How can a binder grip a surface where greasy side chains are mixed in among charges of both signs? This site on pyrrolidone-carboxylate peptidase from Clostridium botulinum sets leucine, methionine and aromatic rings beside glutamates and lysines, so covering its nonpolar parts risks stripping water from charges that then need partners.

Target sequence: MKVLITGFDPFGGESINPALEAVKKLPNTISNAEIIKLEIPTVFKKSLEKIEANILAHKPDIVISIGQAGGRFGITPERVAINIDDARIEDNEKNQPIDLKVFEDGENAYFTTLPIKAMVKEMQESGIPSSVSNSAGTFVCNHVMYGVLYMINKKYPNIKGGFIHVPYIPSQVVSKPNMPSMSIEDISKGLELSVKAAVENNTDIKTAQGEIC

Starting nanobody sequence: QVQLQESGGGLVQAGGSLRLSCTTSGFTFNTGSASWFRQAPGEEREFVGAIDWLDGKTDYADSVKGRFTISRDNAKNTFYLQMNSLKTEDTAVYYCAKSKLSFLFRYEKDYAYWGQGTQVTVSS

Backbone model:
């Protein structure tokens, strides 16, 4: 079994991306699955081009994309991606799509095919804060999640895919009172448990993870 | 750097045939998809057809189905548009386009790489 795990390159003038750094800390084997680590550009369309090239080259069974969402209190597997690019800021190549579909012939939304509730359970039982998120935003993270699920829907039906957001690390928030953070060690442990859950669960568990609003 | 170059355009009588070529460079492998679009004077650019470079599957606009055929030559990094039973309404500038994603797309925005265009004129 092969798991392709992606992290974004540095963004916003930063020298590192903590999501990618946490991916780099993962073991090369988890629950007897081979872990293939991939850096992707924080660039609309080009991120997806690189992911498909690696799907074709490696033929993974599972594709998990990792990005950072500042302000979140824990690791958040994403339930849904929506068919919109609406960028408040530029990506790393100065693209700023506004109200554009990711793919014109795609559905309005795609749900994750990862066992995200099993992921949250594994993380919580190991003392790592986690919950299911119902919005991956409308920037490059949602674009990647949507695009991978579109590819699975249209061409790669045996691949399971989805997206996980991680919070800020402490160094990013030392001067920002009331901003939550998680150590990179806990983030990497949470990602490892999430991969374990994805490899070990063919279908998700049934438990309450919804939001009232 | 990715470059596309059309050739083979010209003048042809209605009912005739013409073959367009698009030579590609700067792509590392036989992946992605390729497409032909056309633009008549005063009109928006419209989809003609596409080929998935990986598996050779094709898709065509209804207006050209059965008359136009897309093919590829991986050894030459070239793909073709064979146009048969040409009509005056086929008169347009024809553009080749390519995507690094291996999907049969129908919209201009789905293709990141474009040629300069070649004129096809069908006279009655």
């Amino acid at each position: 079994m092969k798991v392709l795990i992606t992290g974004f390159d540095p963004f916003g003038g930063e020298s590192i991306n903590p999501a990618l750094e946490a991916v780099k800390k993962l073991p090369n084997t988890i629950s007897n699955a081979e872990i293939i680590k991939l850096e992707i550009p924080t660039v609309f369309k080009k991120s997806l081009e690189k992911i498909e090239a690696n799907i074709l080259a490696h033929k993974p069974d599972i594709v998990i994309s990792i990005g950072q969402a500042g302000g979140r209190f824990g690791i958040t597997p994403e339930r849904v991606a929506i068919n919109i690019d609406d960028a408040r800021i530029e990506d790393n190549e100065k693209n700023q799509p506004i109200d554009l579909k990711v793919f014109e012939d795609g559905e309005n939304a795609y749900f994750t095919t990862l066992p995200i509730k099993a992921m949250v359970k594994e993380m919580q039982e190991s003392g790592i804060p986690s919950s299911v998120s119902n919005s991956a935003g409308t920037f490059v993270c949602n674009h990647v999640m949507y695009g991978v699920l579109y590819m699975i829907n249209k061409k790669y039906p045996n691949i399971k895919g989805g997206f996980i957001h991680v919070p800020y690390i402490p160094s990013q928030v030392v001067s920002k009172p009331n901003m939550p953070s998680m150590s990179i060690e806990d983030i990497s442990k949470g990602l490892e448990l999430s991969v374990k859950a994805a490899v070990e669960n063919n279908t998700d568990i049934k438990t309450a993870q919804g939001e009232i609003c | 750097q990715v470059q596309l170059q059309e050739s083979g355009g010209g003048l042809v009588q209605a009912g005739g045939s013409l073959r367009l070529s698009c030579t590609t460079s700067g792509f590392t492998f036989n992946t992605g998809s390729a497409s032909w679009f056309r633009q008549a004077p005063g009109e928006e650019r419209e989809f003609v057809g596409a080929i998935d470079w990986l598996d050779g599957k094709t898709d065509y606009a209804d207006s050209v189905k059965g008359r136009f055929t897309i093919s590829r030559d991986n050894a030459k990094n070239t793909f073709y548009l064979q146009m048969n039973s040409l009509k005056t309404e086929d008169t347009a500038v024809y553009y080749c386009a390519k995507s690094k994603l291996s999907f049969l797309f129908r919209y201009e925005k789905d293709y990141a790489y474009w040629g300069q265009g070649t004129q096809v004129t069908v006279s009655s």

Numbering runs sequentially along each chain, without an antibody scheme. The structures and binding effects here are all calculated, and only experiments could confirm them.

The starting nanobody engages mainly through its third binding loop, CDR3, which meets target helices around E52 and Y150 and loops around K45 and E104. Each step is compared with the baseline, the best design so far. Replacements always refer to the binder.

What happens when CDR3 receives L101R and K109Y?

Prediction: A large loss in computed affinity. Binder L101 rests against target L48, E49, E52 and F103, while binder K109 hydrogen-bonds to target K45 and K101 and touches E104. The variant has no reliable pose, so its contacts cannot show which replacement is responsible.

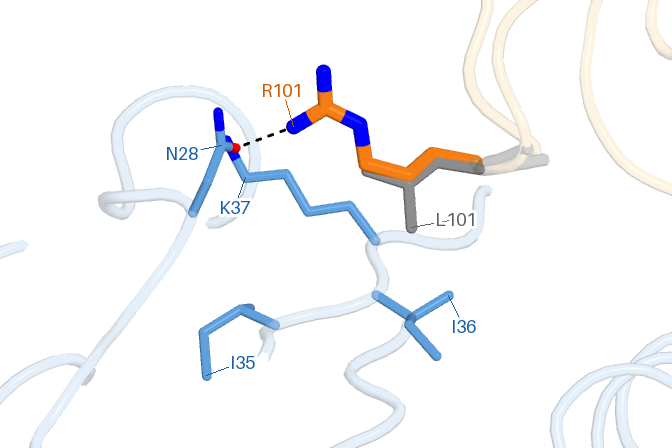
L101R near target N28, I35, I36 and K37, with the old binder overlaid on the new pose (old side chain gray, new orange, target residues blue). These views use one predicted model apiece and draw its polar contacts as dashes; the discussion ignores those that don't recur across predictions.

How does L101N fare alone?

Prediction: Modelled affinity is about the same, and the baseline stays. The binder adopts a different pose, in which the polar N101 touches target K37 and hydrogen-bonds to its backbone. The tie therefore does not show that asparagine suits the spot leucine occupied.

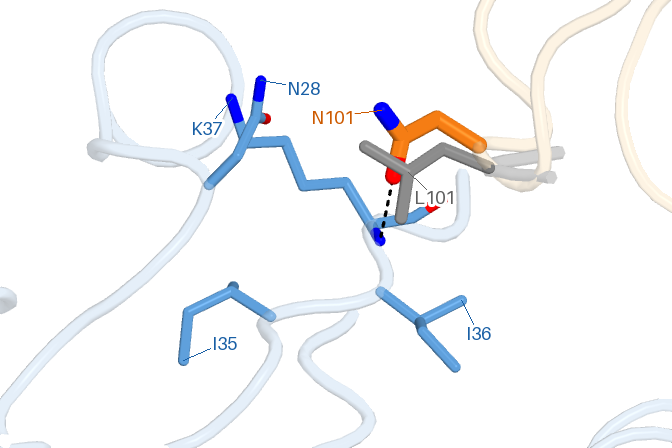
L101N near target N28, I35, I36 and K37, with the old binder overlaid on the new pose.

What about F29D in CDR1, with F103L and K109A in CDR3?

Prediction: The set is predicted to weaken binding greatly. Binder F29 has no lasting target contact, but binder F103 lies against target E52, Y150, M151, K154 and K155. Leucine may cover that surface less well than a ring, and alanine lacks lysine's reach, though no dependable pose emerges to test either idea.

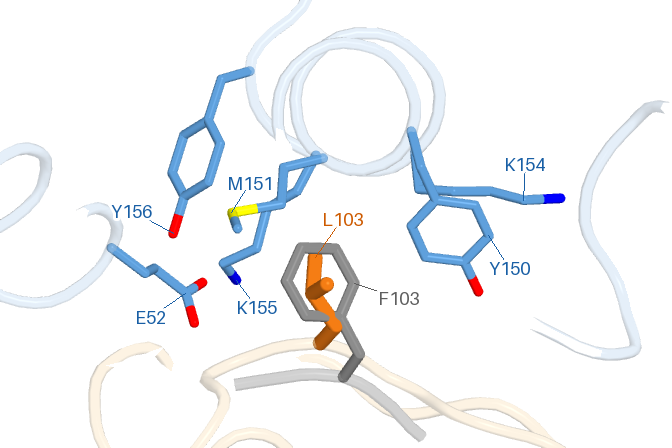
F103L with target E52, Y150, M151, K154, K155 and Y156.

What do S102N and D110E, both in CDR3, do together?

Prediction: They bring a large predicted gain and enter the baseline. Binder N102 keeps serine's backbone hydrogen bonds to target E52 and K155, adding packing and a side-chain hydrogen bond with E52. Binder D110 only grazes target K45 and F103, whereas E110 forms a salt bridge with K45, leans on F103 and hydrogen-bonds to the target E104 backbone.

Binder K109 also gains a salt bridge to target E104, while binder L101 leaves target L48. Longer side chains plausibly bring polar groups within reach of partners, but neither replacement can be credited alone.

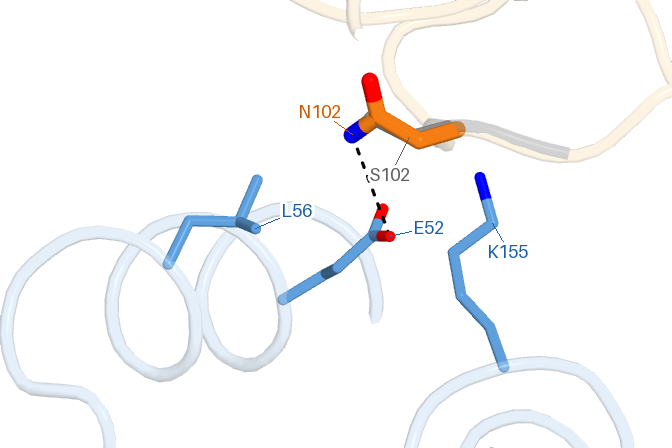
S102N with target E52, L56 and K155.

How does CDR3 respond to K100R, Y107S and A112D?

Prediction: Computed affinity hardly moves, so none is kept. Binder R100 retains lysine's contact with target E49 and adds a salt bridge, while S107, like the tyrosine, touches target E104. Binder D112 pairs with target K45, which alanine did not reach, but sits near the like-charged E49. Binder E110 loses its own bridge to K45, suggesting an exchange of partners with little net benefit.

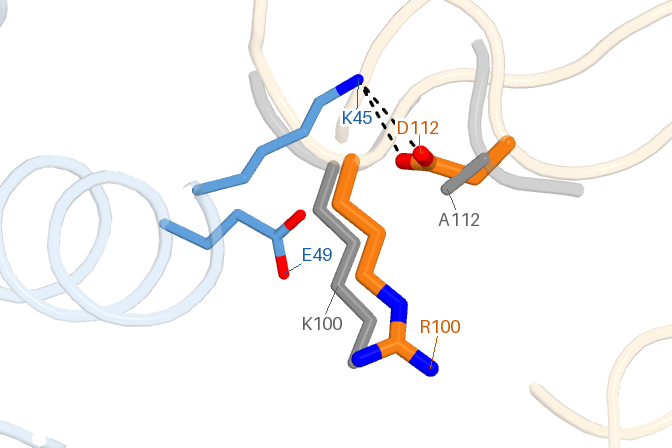
K100R and A112D with target K45 and E49.

What if K100R and A112D come with S33T in CDR1?

Prediction: Again predicted affinity is essentially unchanged, as is the baseline. Neither serine nor threonine at binder position 33 holds a target contact, and R100 touches target E49 without a salt bridge. Binder D112 once more takes over the bridge to target K45 from E110.

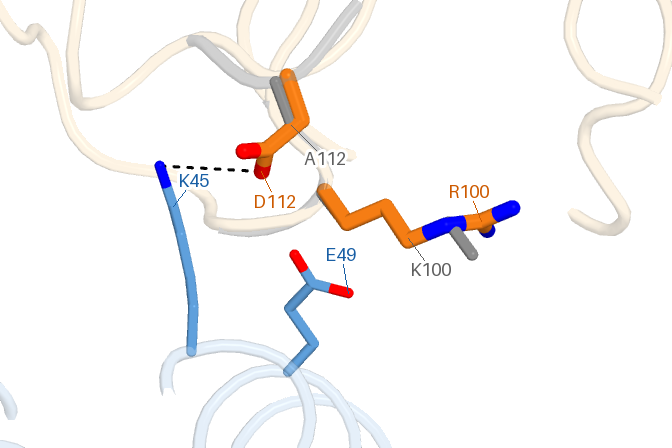
K100R and A112D beside target K45 and E49.

What does K100R do by itself?

Prediction: Predicted affinity is far lower. Binder K100 lies against target E49, and the arginine variant cannot be placed with confidence despite keeping the charge. Contacts do not explain this, but the accompanying replacements in the previous two steps apparently offset the cost.

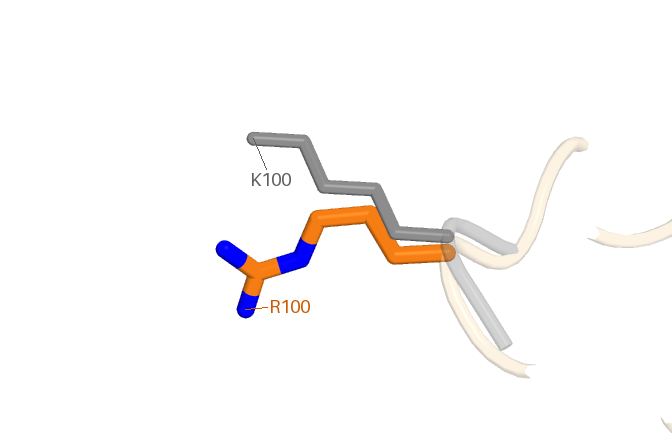
K100R with the old binder overlaid on the new pose and no target residue near enough to draw.

What follows from N102S, F103L and K109A in CDR3?

Prediction: A large predicted loss. The binder gives up the amide that bonds to target E52, the ring against target Y150 and M151, and the charge paired with target E104. No trustworthy pose results, and any of these removals could contribute.

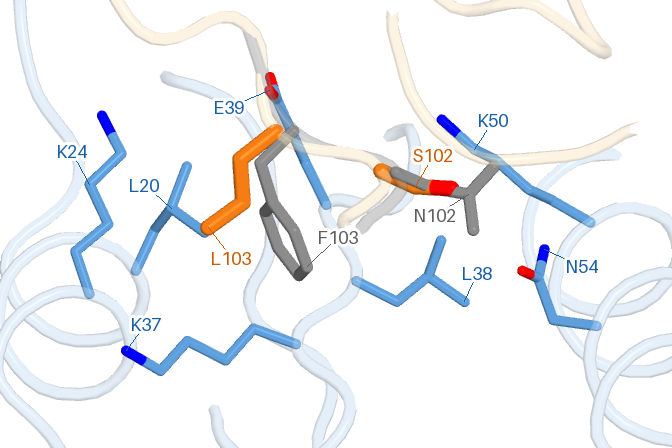
F103L and N102S with the old binder overlaid on the new pose, showing target L20, K24, K37, L38, E39, K50 and N54.

How do S99V, Y107S and A112D fare in CDR3?

Prediction: They are predicted to strengthen binding, and all three join the baseline. Binder V99 brushes target K45, where serine had no stable contact. Binder S107 stays against target E104. D112 takes over the salt bridge to target K45, and binder E110 now hydrogen-bonds to that lysine through the backbone. Y107S and A112D gave no advantage alongside K100R, so valine may matter, perhaps by shaping the loop.

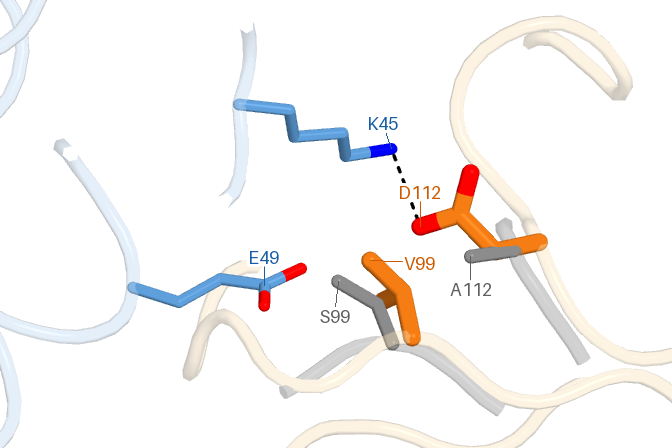
A112D and S99V with target K45 and E49.

What is the effect of F105I with S107Y, also in CDR3?

Prediction: Modelled affinity is much lower. Binder F105 sits against target F103 and Y150, whereas isoleucine makes no lasting contact. Binder Y107 reaches target D105 as well as E104, but binder L101, N102 and F103 each lose an interaction with target E52. Losing the aromatic packing is a likely cause, although the tyrosine may share the blame.

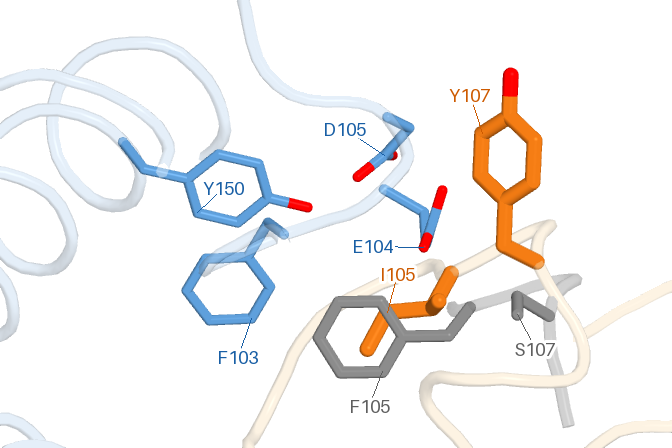
S107Y and F105I with target F103, E104, D105 and Y150.

What comes of D52Y and L54F in CDR2, plus E110I in CDR3?

Prediction: Binding is predicted to weaken sharply. In the baseline, binder D52 forms a salt bridge with target K155, L54 touches target L56, and E110 hydrogen-bonds to the target E104 backbone. The variant's contacts are unknown, so it is only an inference that removing the two acids leaves polar partners unsatisfied.

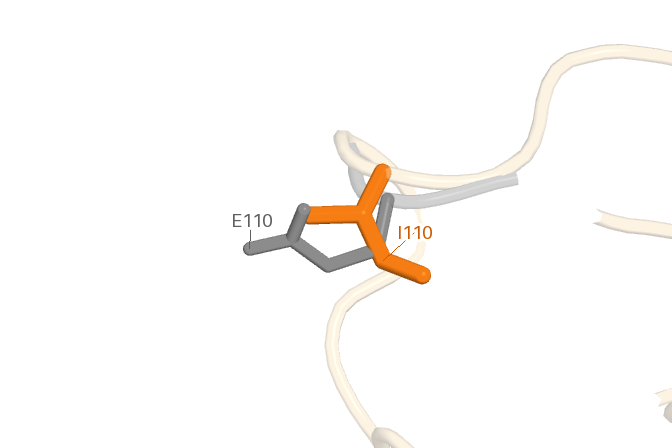
E110I with the old binder overlaid on the new pose and no target residue within drawing range.

Does V99I in CDR3 change anything?

Prediction: It gives a predicted loss. Isoleucine presses on target K45, which valine only skims, but binder D112 stops packing against that lysine and binder E110 comes near the negative target D105. The extra carbon may disturb the neighbouring charges enough to outweigh the closer contact.

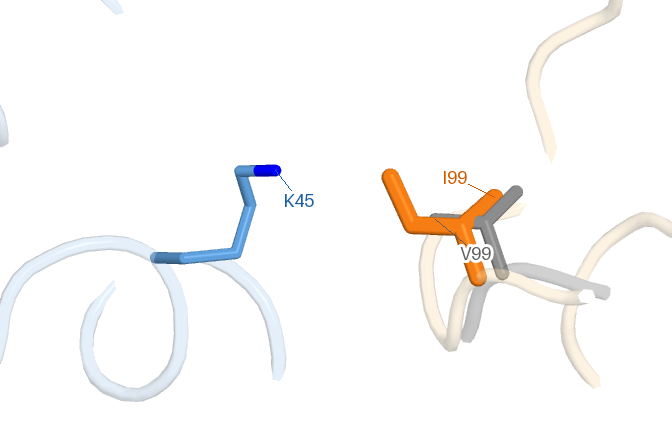
V99I with target K45.

How about D52L in CDR2 with E110V in CDR3?

Prediction: Computed affinity falls steeply. Binder L52 merely grazes target K155, with no salt bridge. V110 keeps the backbone hydrogen bond to target K45 but loses glutamate's contacts with target F103 and E104. Packing on target L56 and E52 also suffers. Nonpolar side chains seem unsuited to at least one of these two positions.

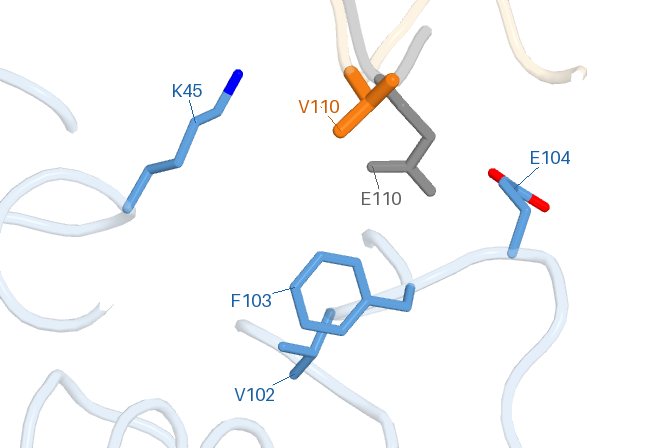
E110V with target K45, V102, F103 and E104.

What does K109A do on its own in CDR3?

Prediction: Expected affinity stays about level, and lysine is retained. In this baseline binder K109 only lies against target E104, and alanine lightly touches target K45. That casts suspicion on F103L in the earlier sets containing both, though K109 made polar contacts in those baselines and other replacements were present.

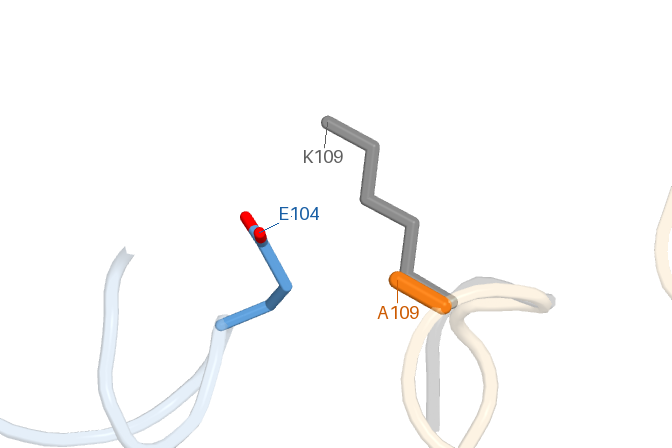
K109A with target E104.

How does K100R fare on the present baseline?

Prediction: Predicted affinity is higher, and R100 is carried forward. Arginine rests on target E49 just as lysine does, so the contacts offer no explanation. The same replacement gave a large predicted loss before binder V99, S107 and D112 were present, showing how much its effect depends on the surrounding loop.

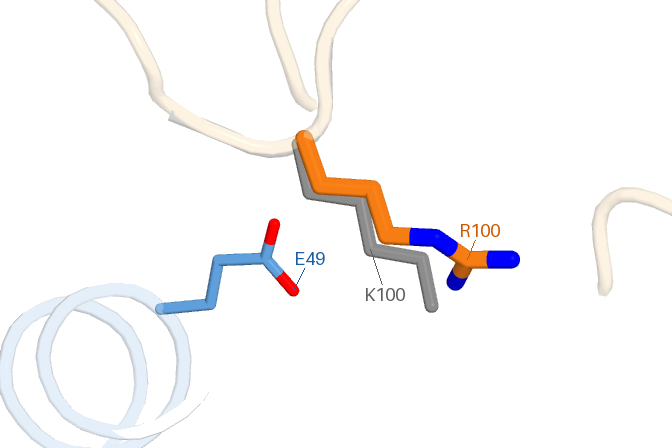
K100R with target E49.

The best design overall carries S99V, K100R, S102N, Y107S, D110E and A112D, with a confidently modelled interface and far higher predicted affinity than the start.

Its sequence: QVQLQESGGGLVQAGGSLRLSCTTSGFTFNTGSASWFRQAPGEEREFVGAIDWLDGKTDYADSVKGRFTISRDNAKNTFYLQMNSLKTEDTAVYYCAKVRLNFLFRSEKEYDYWGQGTQVTVSS

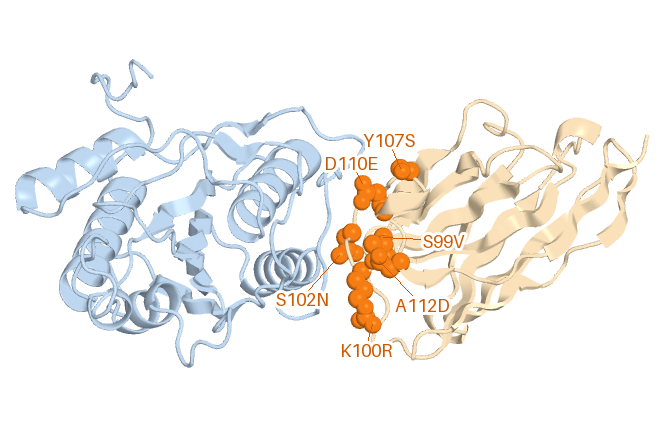
The whole final complex, with the target pale blue, the binder pale orange and side chains that differ from the start as orange spheres.

For this target, the predictions favor nonpolar packing surrounded by well-placed polar groups. Binder F103 and F105 supply rings against target Y150 and its neighbours, while binder L101 and L54 cover target L48 and L56. Around them, the models prefer an acid at binder 52 for target K155, an amide at 102 for target E52, glutamate at 110 for the target E104 backbone, and aspartate at 112 for target K45. These preferences rest largely on combined replacements.

Valine is favored at binder 99: it beats isoleucine, and it alone separates the best design from the lower-ranked K100R, Y107S and A112D variant. Arginine at 100 improves on the baseline only with V99, S107 and D112 in place, while position 109 tolerates alanine alongside those three. The predictions argue against sets that trade the aromatic rings for aliphatic groups or make both 52 and 110 nonpolar, and against assuming that a replacement behaves alike in every version of the loop.